# Mutants of a minibinder against a Saprospiraceae toxin

The target was a toxin from Saprospiraceae, or possibly one domain of it.

Target sequence: MRFTFEISKLALNDLDEIWKYTAQQWSKQQANKYYKEIFQLINEICNNSELGKSIDEVKNGHRRINVKSHMIVYKIVNEKIYIDRILHQKMDIEKHLIE

Starting binder sequence: MTLEEQIAQKKRMIDGYHGQPRTLKTLIEGAIEERARRGDDASERRVEELNAALGAVQASMFEVLDELEEVQEALAAAQ

In silico complex, binder last:
Amino acid sequence: MRFTFEISKLALNDLDEIWKYTAQQWSKQQANKYYKEIFQLINEICNNSELGKSIDEVKNGHRRINVKSHMIVYKIVNEKIYIDRILHQKMDIEKHLIE
Amino acid sequence: MTLEEQIAQKKRMIDGYHGQPRTLKTLIEGAIEERARRGDDASERRVEELNAALGAVQASMFEVLDELEEVQEALAAAQ
């Protein structure tokens, strides 16, 4: 069963920052491609909600999955996927999720 | 329309999704806040509708992005 998704305010801002950085470092076309890859992975999570690795030890009920140099941090509630953050994969998840 | 003109047109279309910044993201943020206040079915449906609209807009942009890549490859092959 395909789940629906919702993107948090912080994750929407994360997406903007990723797009701006990628566009500045490479090109708008590369930024659009990466943006597409992130959304493709979100859609895959909606089709298989347990695709990411559990990170319950950091934050209960949460999972993470990598996309290039970033990770999508999400949770599942009542057949809905909540995209909480999209962070650079070298970031300390605990510090950025506590806030 | 020439390949170069097609490329320029498709780039303009894609830029509209990122150069027209305010609408869906601002609406989604507001709808989430309204849902937190009201907690009723209507405010929940509004958040769902706006998230679905975001997905539809992104899908349209991604189709144009794929078309742009095809035209760029065709131009490169013609040289």

All structures and all changes in binding described here were predicted by computation, and none was checked by measurement.

## Glutamate 69 to leucine

Changing the binder's glutamate 69 to leucine was predicted to destabilize the complex. Glu69, on helix 2, had rested against target Lys33 and formed a salt bridge with it. Leucine kept the packing but could not pair with the charge, which probably explained the loss. A new hydrogen bond from binder His18 to target Trp19 did not compensate, and the starting design was retained.

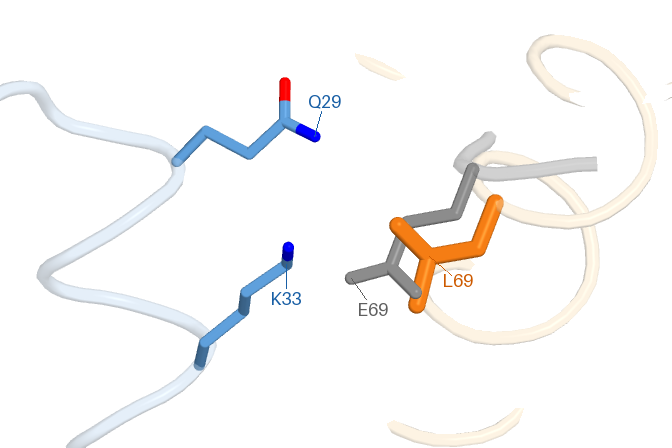
Glutamate 69 (old side chain, gray) to leucine (new side chain, orange), with target Gln29 and Lys33 in blue. Each close-up shows one of several predicted models, with close polar atoms joined by dashes; the text goes by what most predictions agree on, which may be fewer bonds.

## Leucine 65 to tryptophan

The mutation of leucine 65 to tryptophan was predicted to be tolerated, with binding about unchanged. From helix 2, both side chains lay against target Asn32, Lys33 and Lys36. Contacts shifted elsewhere: for example, binder Leu54 reached target Phe39, while binder Gln58 lost its hydrogen bond to target Tyr35. The site seemed to accommodate the larger ring without benefiting from it, and leucine stayed.

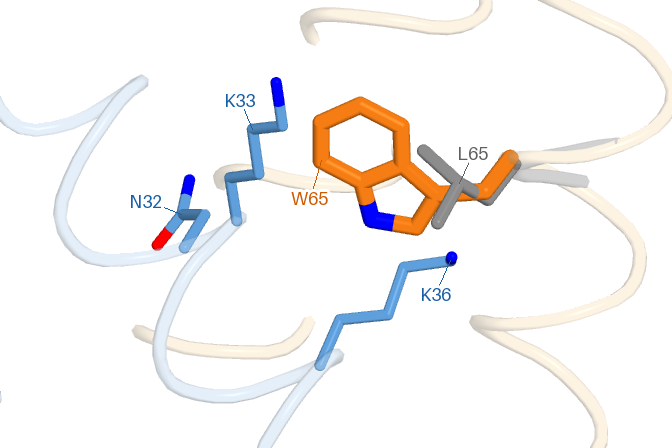
Leucine 65 to tryptophan beside target Asn32, Lys33 and Lys36, with the old binder superimposed on the new pose.

## Aspartate 15 to leucine

With aspartate 15 changed to leucine, the design was predicted to bind far worse. Asp15, on helix 1, had only grazed target Lys28. The mutant could not be placed reliably on the target, so there were no new contacts to compare. A negative charge near that lysine may have helped, but so faint a contact did not explain so large an effect. The mutation was dropped.

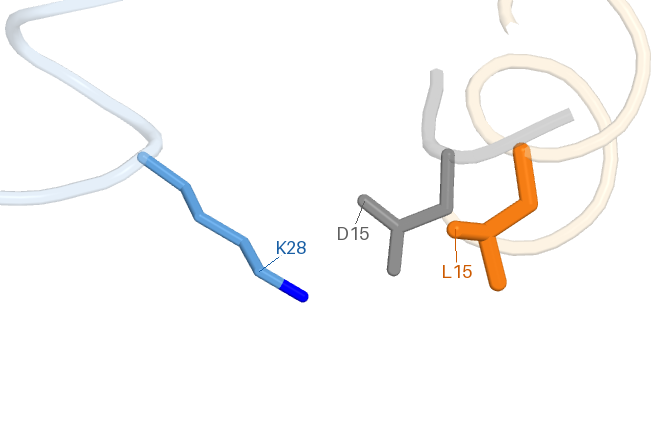
Aspartate 15 to leucine, shown with target Lys28.

## Arginine 35 to lysine

Mutating arginine 35 to lysine was predicted to be severely damaging. Arg35, on helix 1, had formed a salt bridge with target Glu6 while sitting near the positive target Lys80, and lysine did the same. Farther away, target Tyr35 lost its packing with binder His18 and its hydrogen bond with binder Gln58. Arginine's longer reach and broad guanidinium group may have held Glu6 in a better geometry, although the local contacts showed no difference. Arginine was kept.

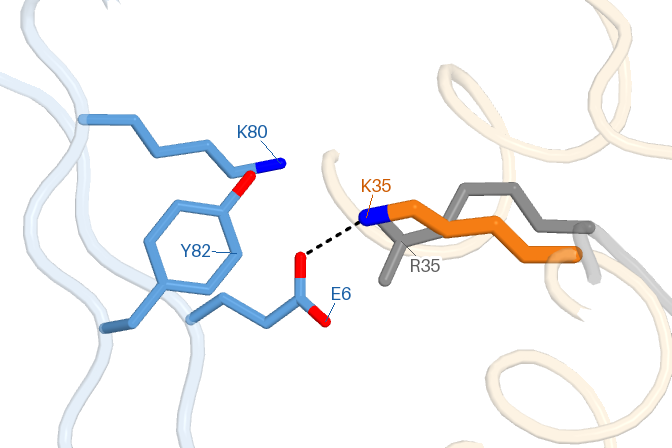
Arginine 35 to lysine, with target Glu6, Lys80 and Tyr82.

## Aspartate 15 to lysine

The aspartate 15 to lysine mutant was predicted to bind worse than the starting design. Where aspartate had brushed target Lys28, lysine found no lasting partner, and target Tyr35 again lost the His18 packing and Gln58 hydrogen bond from the binder. Repulsion between lysines could not account for the neutral leucine faring even worse. Both results were more consistent with some contribution from aspartate itself, which remained in place.

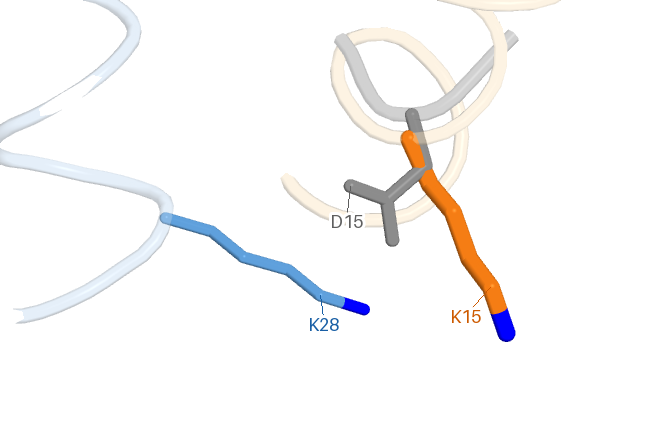
Aspartate 15 to lysine, shown with target Lys28.

## Arginine 35 to histidine

Changing arginine 35 to histidine was predicted to destabilize the complex greatly, and the mutant was set aside. No trustworthy bound arrangement emerged. Histidine is shorter than arginine and mostly uncharged at neutral pH, so it was probably a poor replacement in the salt bridge with target Glu6. Together with the lysine mutant, this suggested that the position needed arginine's shape as well as its charge.

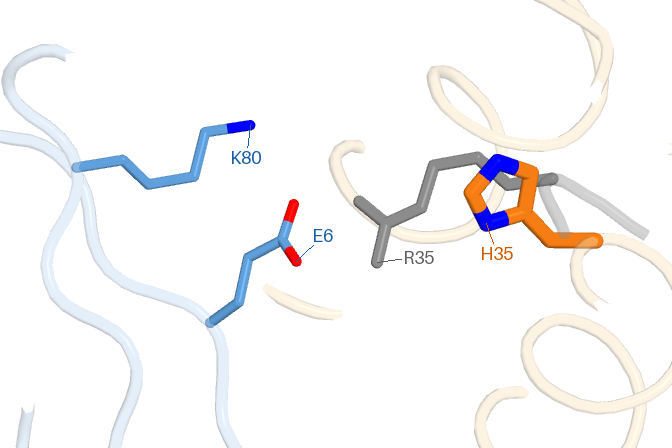
Arginine 35 to histidine, with target Glu6 and Lys80.

## Glutamine 58 to glycine

Far worse binding was predicted for glutamine 58 to glycine. Gln58, on helix 2, had hydrogen-bonded to target Tyr35 and lain against both Tyr35 and Phe39. Glycine, lacking a side chain, kept none of this and may also have loosened the helix. Among the shifts elsewhere, binder His18 lost contacts with target Asn32 and Tyr35, and binder Lys25 traded its salt bridge with target Asp16 for contacts with Asn13. The starting design remained the best design so far.

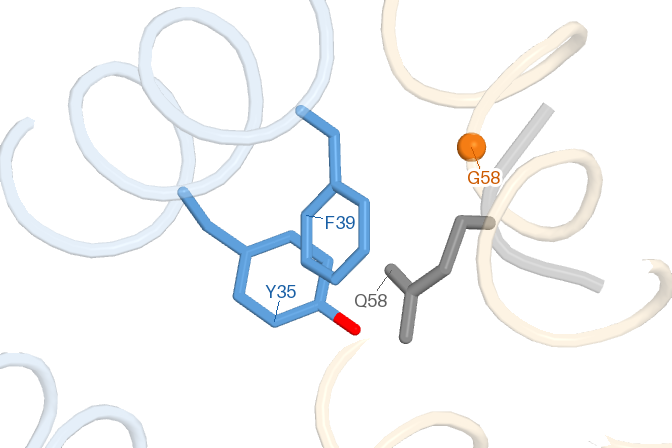
Glutamine 58 to glycine, with target Tyr35 and Phe39.

## Glutamate 48 to aspartate

Mutating glutamate 48 to aspartate was predicted to stabilize the complex. Glu48, on helix 2, had made only marginal contact with target Lys80, whereas aspartate formed a salt bridge with it. Binder Asn51 also gained packing against target Phe5. The shorter side chain apparently placed its carboxylate well enough to outweigh the nearby negative charge of target Glu6 and the loss of the His18 packing and Gln58 hydrogen bond to target Tyr35. This mutant became the best design so far.

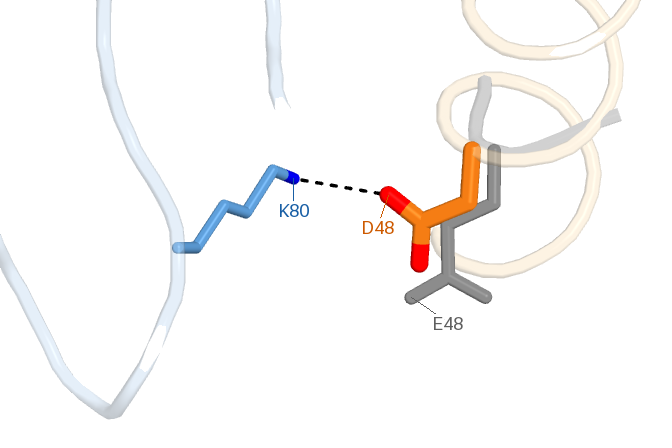
Glutamate 48 to aspartate, shown with target Lys80.

## Arginine 35 to lysine, alongside Asp48

In the design carrying Asp48, arginine 35 to lysine was predicted to be highly damaging. Lysine again paired with target Glu6 and sat near target Lys80. This time binder Glu44 lost its salbridge partner, target Lys80, while binder Glu69 gained packing against target Lys33. Since the two lysine mutants lost different contacts yet fared similarly, the likelier common cause was the absence of arginine's geometry. Arg35 was retained.

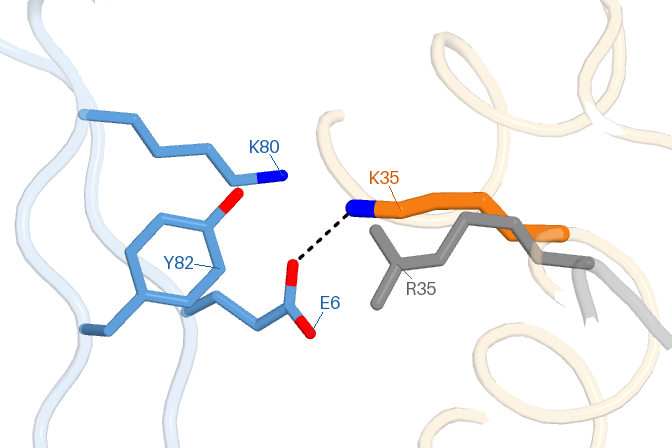
Arginine 35 to lysine in the Asp48 design, with target Glu6, Lys80 and Tyr82.

## Glutamate 33 to aspartate

The glutamate 33 to aspartate mutant was predicted to bind better than the best design so far. Glu33, on helix 1, had had no persistent contact with the target. Aspartate formed a salt bridge with target Lys9, and the neighbouring binder Ile32 settled against the same lysine. With one fewer rotatable bond, aspartate may have held its charge more steadily in place. Asp33 was carried forward with Asp48.

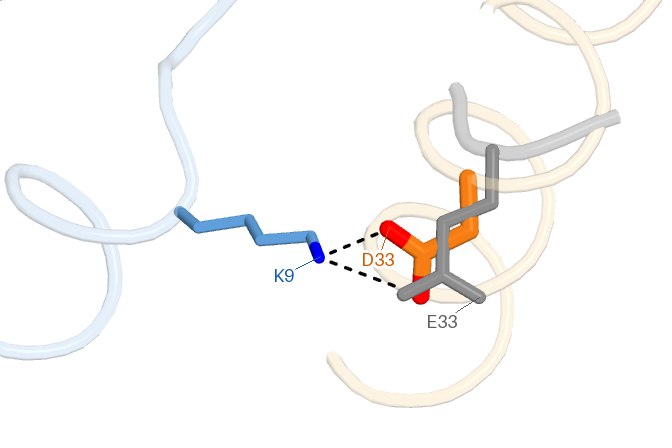
Glutamate 33 to aspartate, shown with target Lys9.

## Aspartate 33 to glycine

Changing aspartate 33 to glycine was predicted to destabilize the complex sharply. Glycine made no lasting contact, and target Lys9 lost both the salt bridge and its packing with binder Ile32. This supported the inference that a well-placed carboxylate secured that lysine, although glycine's low helix propensity may have added to the cost. Asp33 stayed.

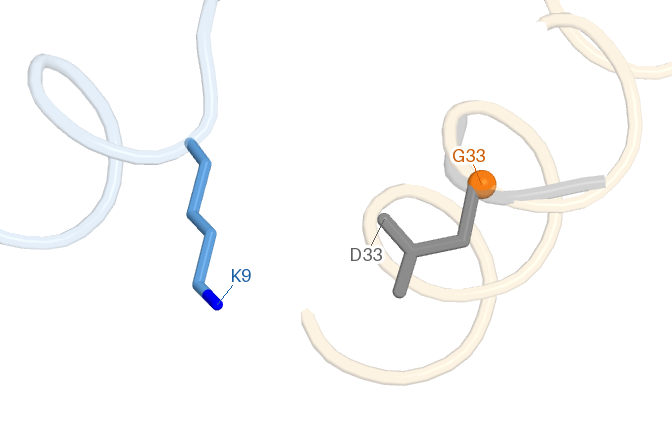
Aspartate 33 to glycine, shown with target Lys9.

## Proline 21 to arginine

The mutation of proline 21 to arginine was predicted to be advantageous. Pro21, on helix 1, had not engaged the target in any sustained way. Arginine reached target Asp16 to form a salt bridge and lay against target Tyr35, which also regained a hydrogen bond from binder Gln58 and packing from binder Met61. A long cationic side chain plausibly suited this spot, where an acid lay near an aromatic ring, and removing proline may have helped the helix too. Arg21 joined Asp33 and Asp48 in the best design so far.

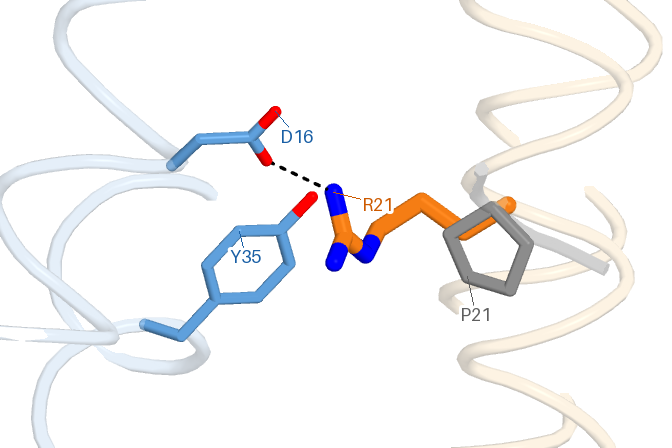
Proline 21 to arginine, with target Asp16 and Tyr35.

## Glutamine 72 to tyrosine

With glutamine 72 changed to tyrosine, the design was predicted to bind about equally well. Gln72, near the end of helix 2, had hydrogen-bonded to target Gln29, which tyrosine merely skimmed. That bond seemed to contribute little, as is common at the rim of an interface, where water competes for polar groups. The mutation was not adopted.

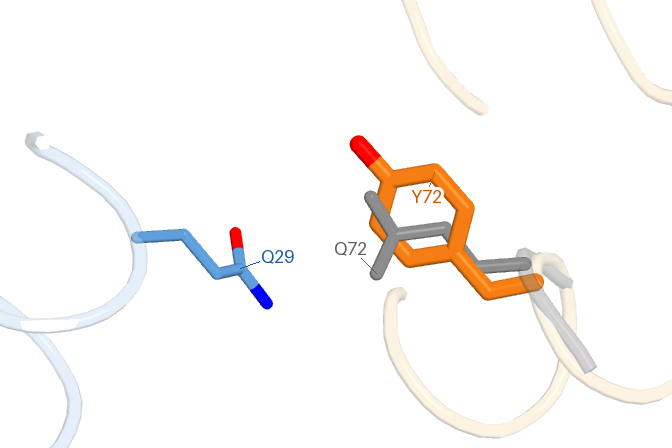
Glutamine 72 to tyrosine, shown with target Gln29.

## Leucine 65 to serine

Mutating leucine 65 to serine was predicted to be damaging. In the best design so far, Leu65 had rested on target Asn32 and Lys36, and the small, polar serine held on to neither. Farther along helix 2, Glu44 lost its salt bridge to target Lys80, and Val47 and Asn51 lost packing with target Glu6 and Phe5, respectively. Given that tryptophan had been tolerated, the position appeared to need nonpolar bulk more than an exact shape. Leucine was kept.

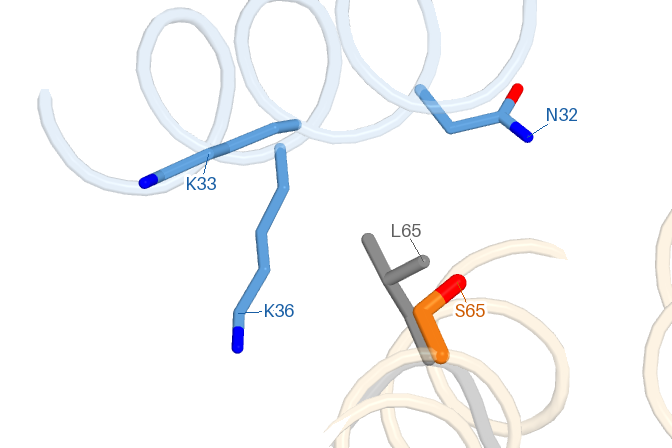
Leucine 65 to serine, with target Asn32, Lys33 and Lys36.

## Phenylalanine 62 to proline

The phenylalanine 62 to proline mutant was predicted to bind worse and was not carried forward. Phe62, on helix 2, had nestled against target Tyr35, Lys36 and Phe39, whereas proline had no stable contact. Binder Ile14 now met target Lys28 and Gln29, but the losses included the salt bridge from binder Arg21 to target Asp16. The missing aromatic ring and proline's tendency to distort a helix could both have contributed, and this mutant did not separate them.

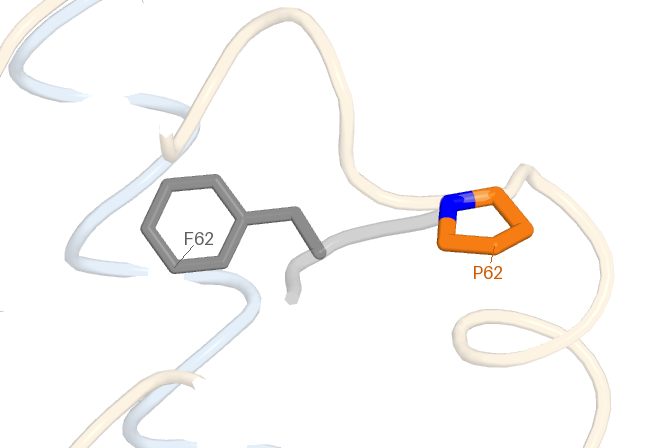
Phenylalanine 62 to proline, with the old binder superimposed on the new pose and no target residue near enough to be drawn.

## Isoleucine 32 to valine

Changing isoleucine 32 to valine was predicted to destabilize the complex. Ile32, on helix 1, had packed against target Lys9, while valine, one carbon smaller, made only glancing contact with Lys9 and Glu6. Binder Ile28, Val47 and Asn51 also lost packing with target Leu12, Glu6 and Phe5, respectively. The extra carbon probably supported a close fit across this region, and isoleucine was retained.

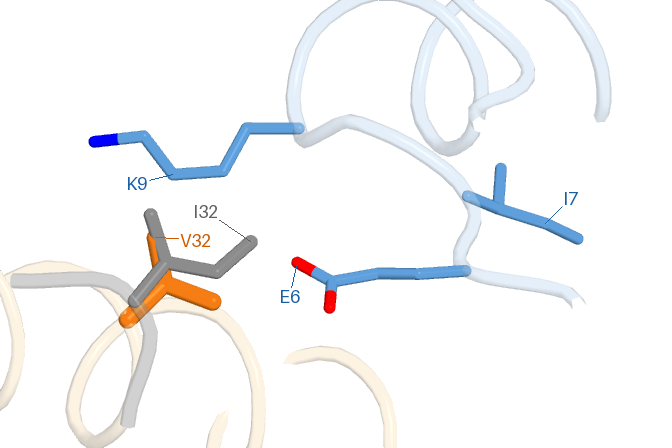
Isoleucine 32 to valine, with target Glu6, Ile7 and Lys9.

## The final design

The best design overall combined glutamate 48 to aspartate, glutamate 33 to aspartate and proline 21 to arginine. It was predicted to bind far better than the starting design, and its interface was modelled with confidence.

Final binder sequence: MTLEEQIAQKKRMIDGYHGQRRTLKTLIEGAIDERARRGDDASERRVDELNAALGAVQASMFEVLDELEEVQEALAAAQ

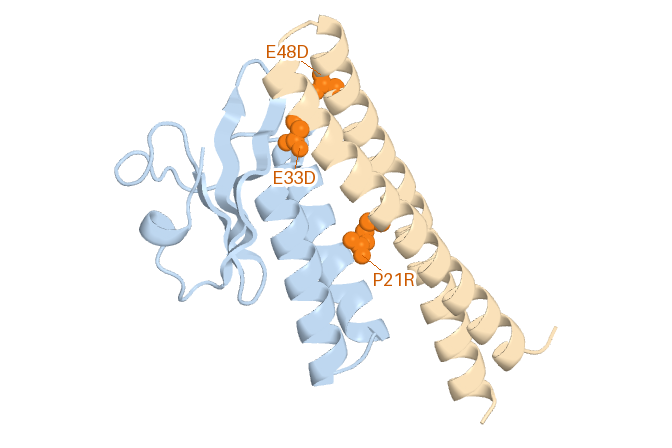
The whole final complex, with the target in pale blue, the binder in pale orange and the side chains that differ from the start as orange spheres.

## What the predictions favored for this target

The predictions favored complementary charges on side chains of suitable length. On the binder, these were aspartate at 33 for target Lys9, aspartate at 48 for target Lys80, arginine at 35 for target Glu6, and arginine at 21, which shared target Asp16 with binder Lys25. Glutamate was preferred to leucine at 69, near target Lys33, and aspartate was preferred at 15 for reasons the contacts left unclear.

They also favored close packing, with binder Gln58 and Phe62 covering target Tyr35 and Phe39, isoleucine at 32 against target Lys9, and a large nonpolar residue at 65 against target Asn32 and Lys36. Position 72 accepted either glutamine or tyrosine.

The changes to avoid, by these predictions, were glycine or proline at helical contact positions, smaller side chains at packing sites, and removal of the favored charges. Keeping the charge alone was no guarantee: aspartate outdid glutamate at two positions, whereas lysine could not stand in for the binder's Arg35.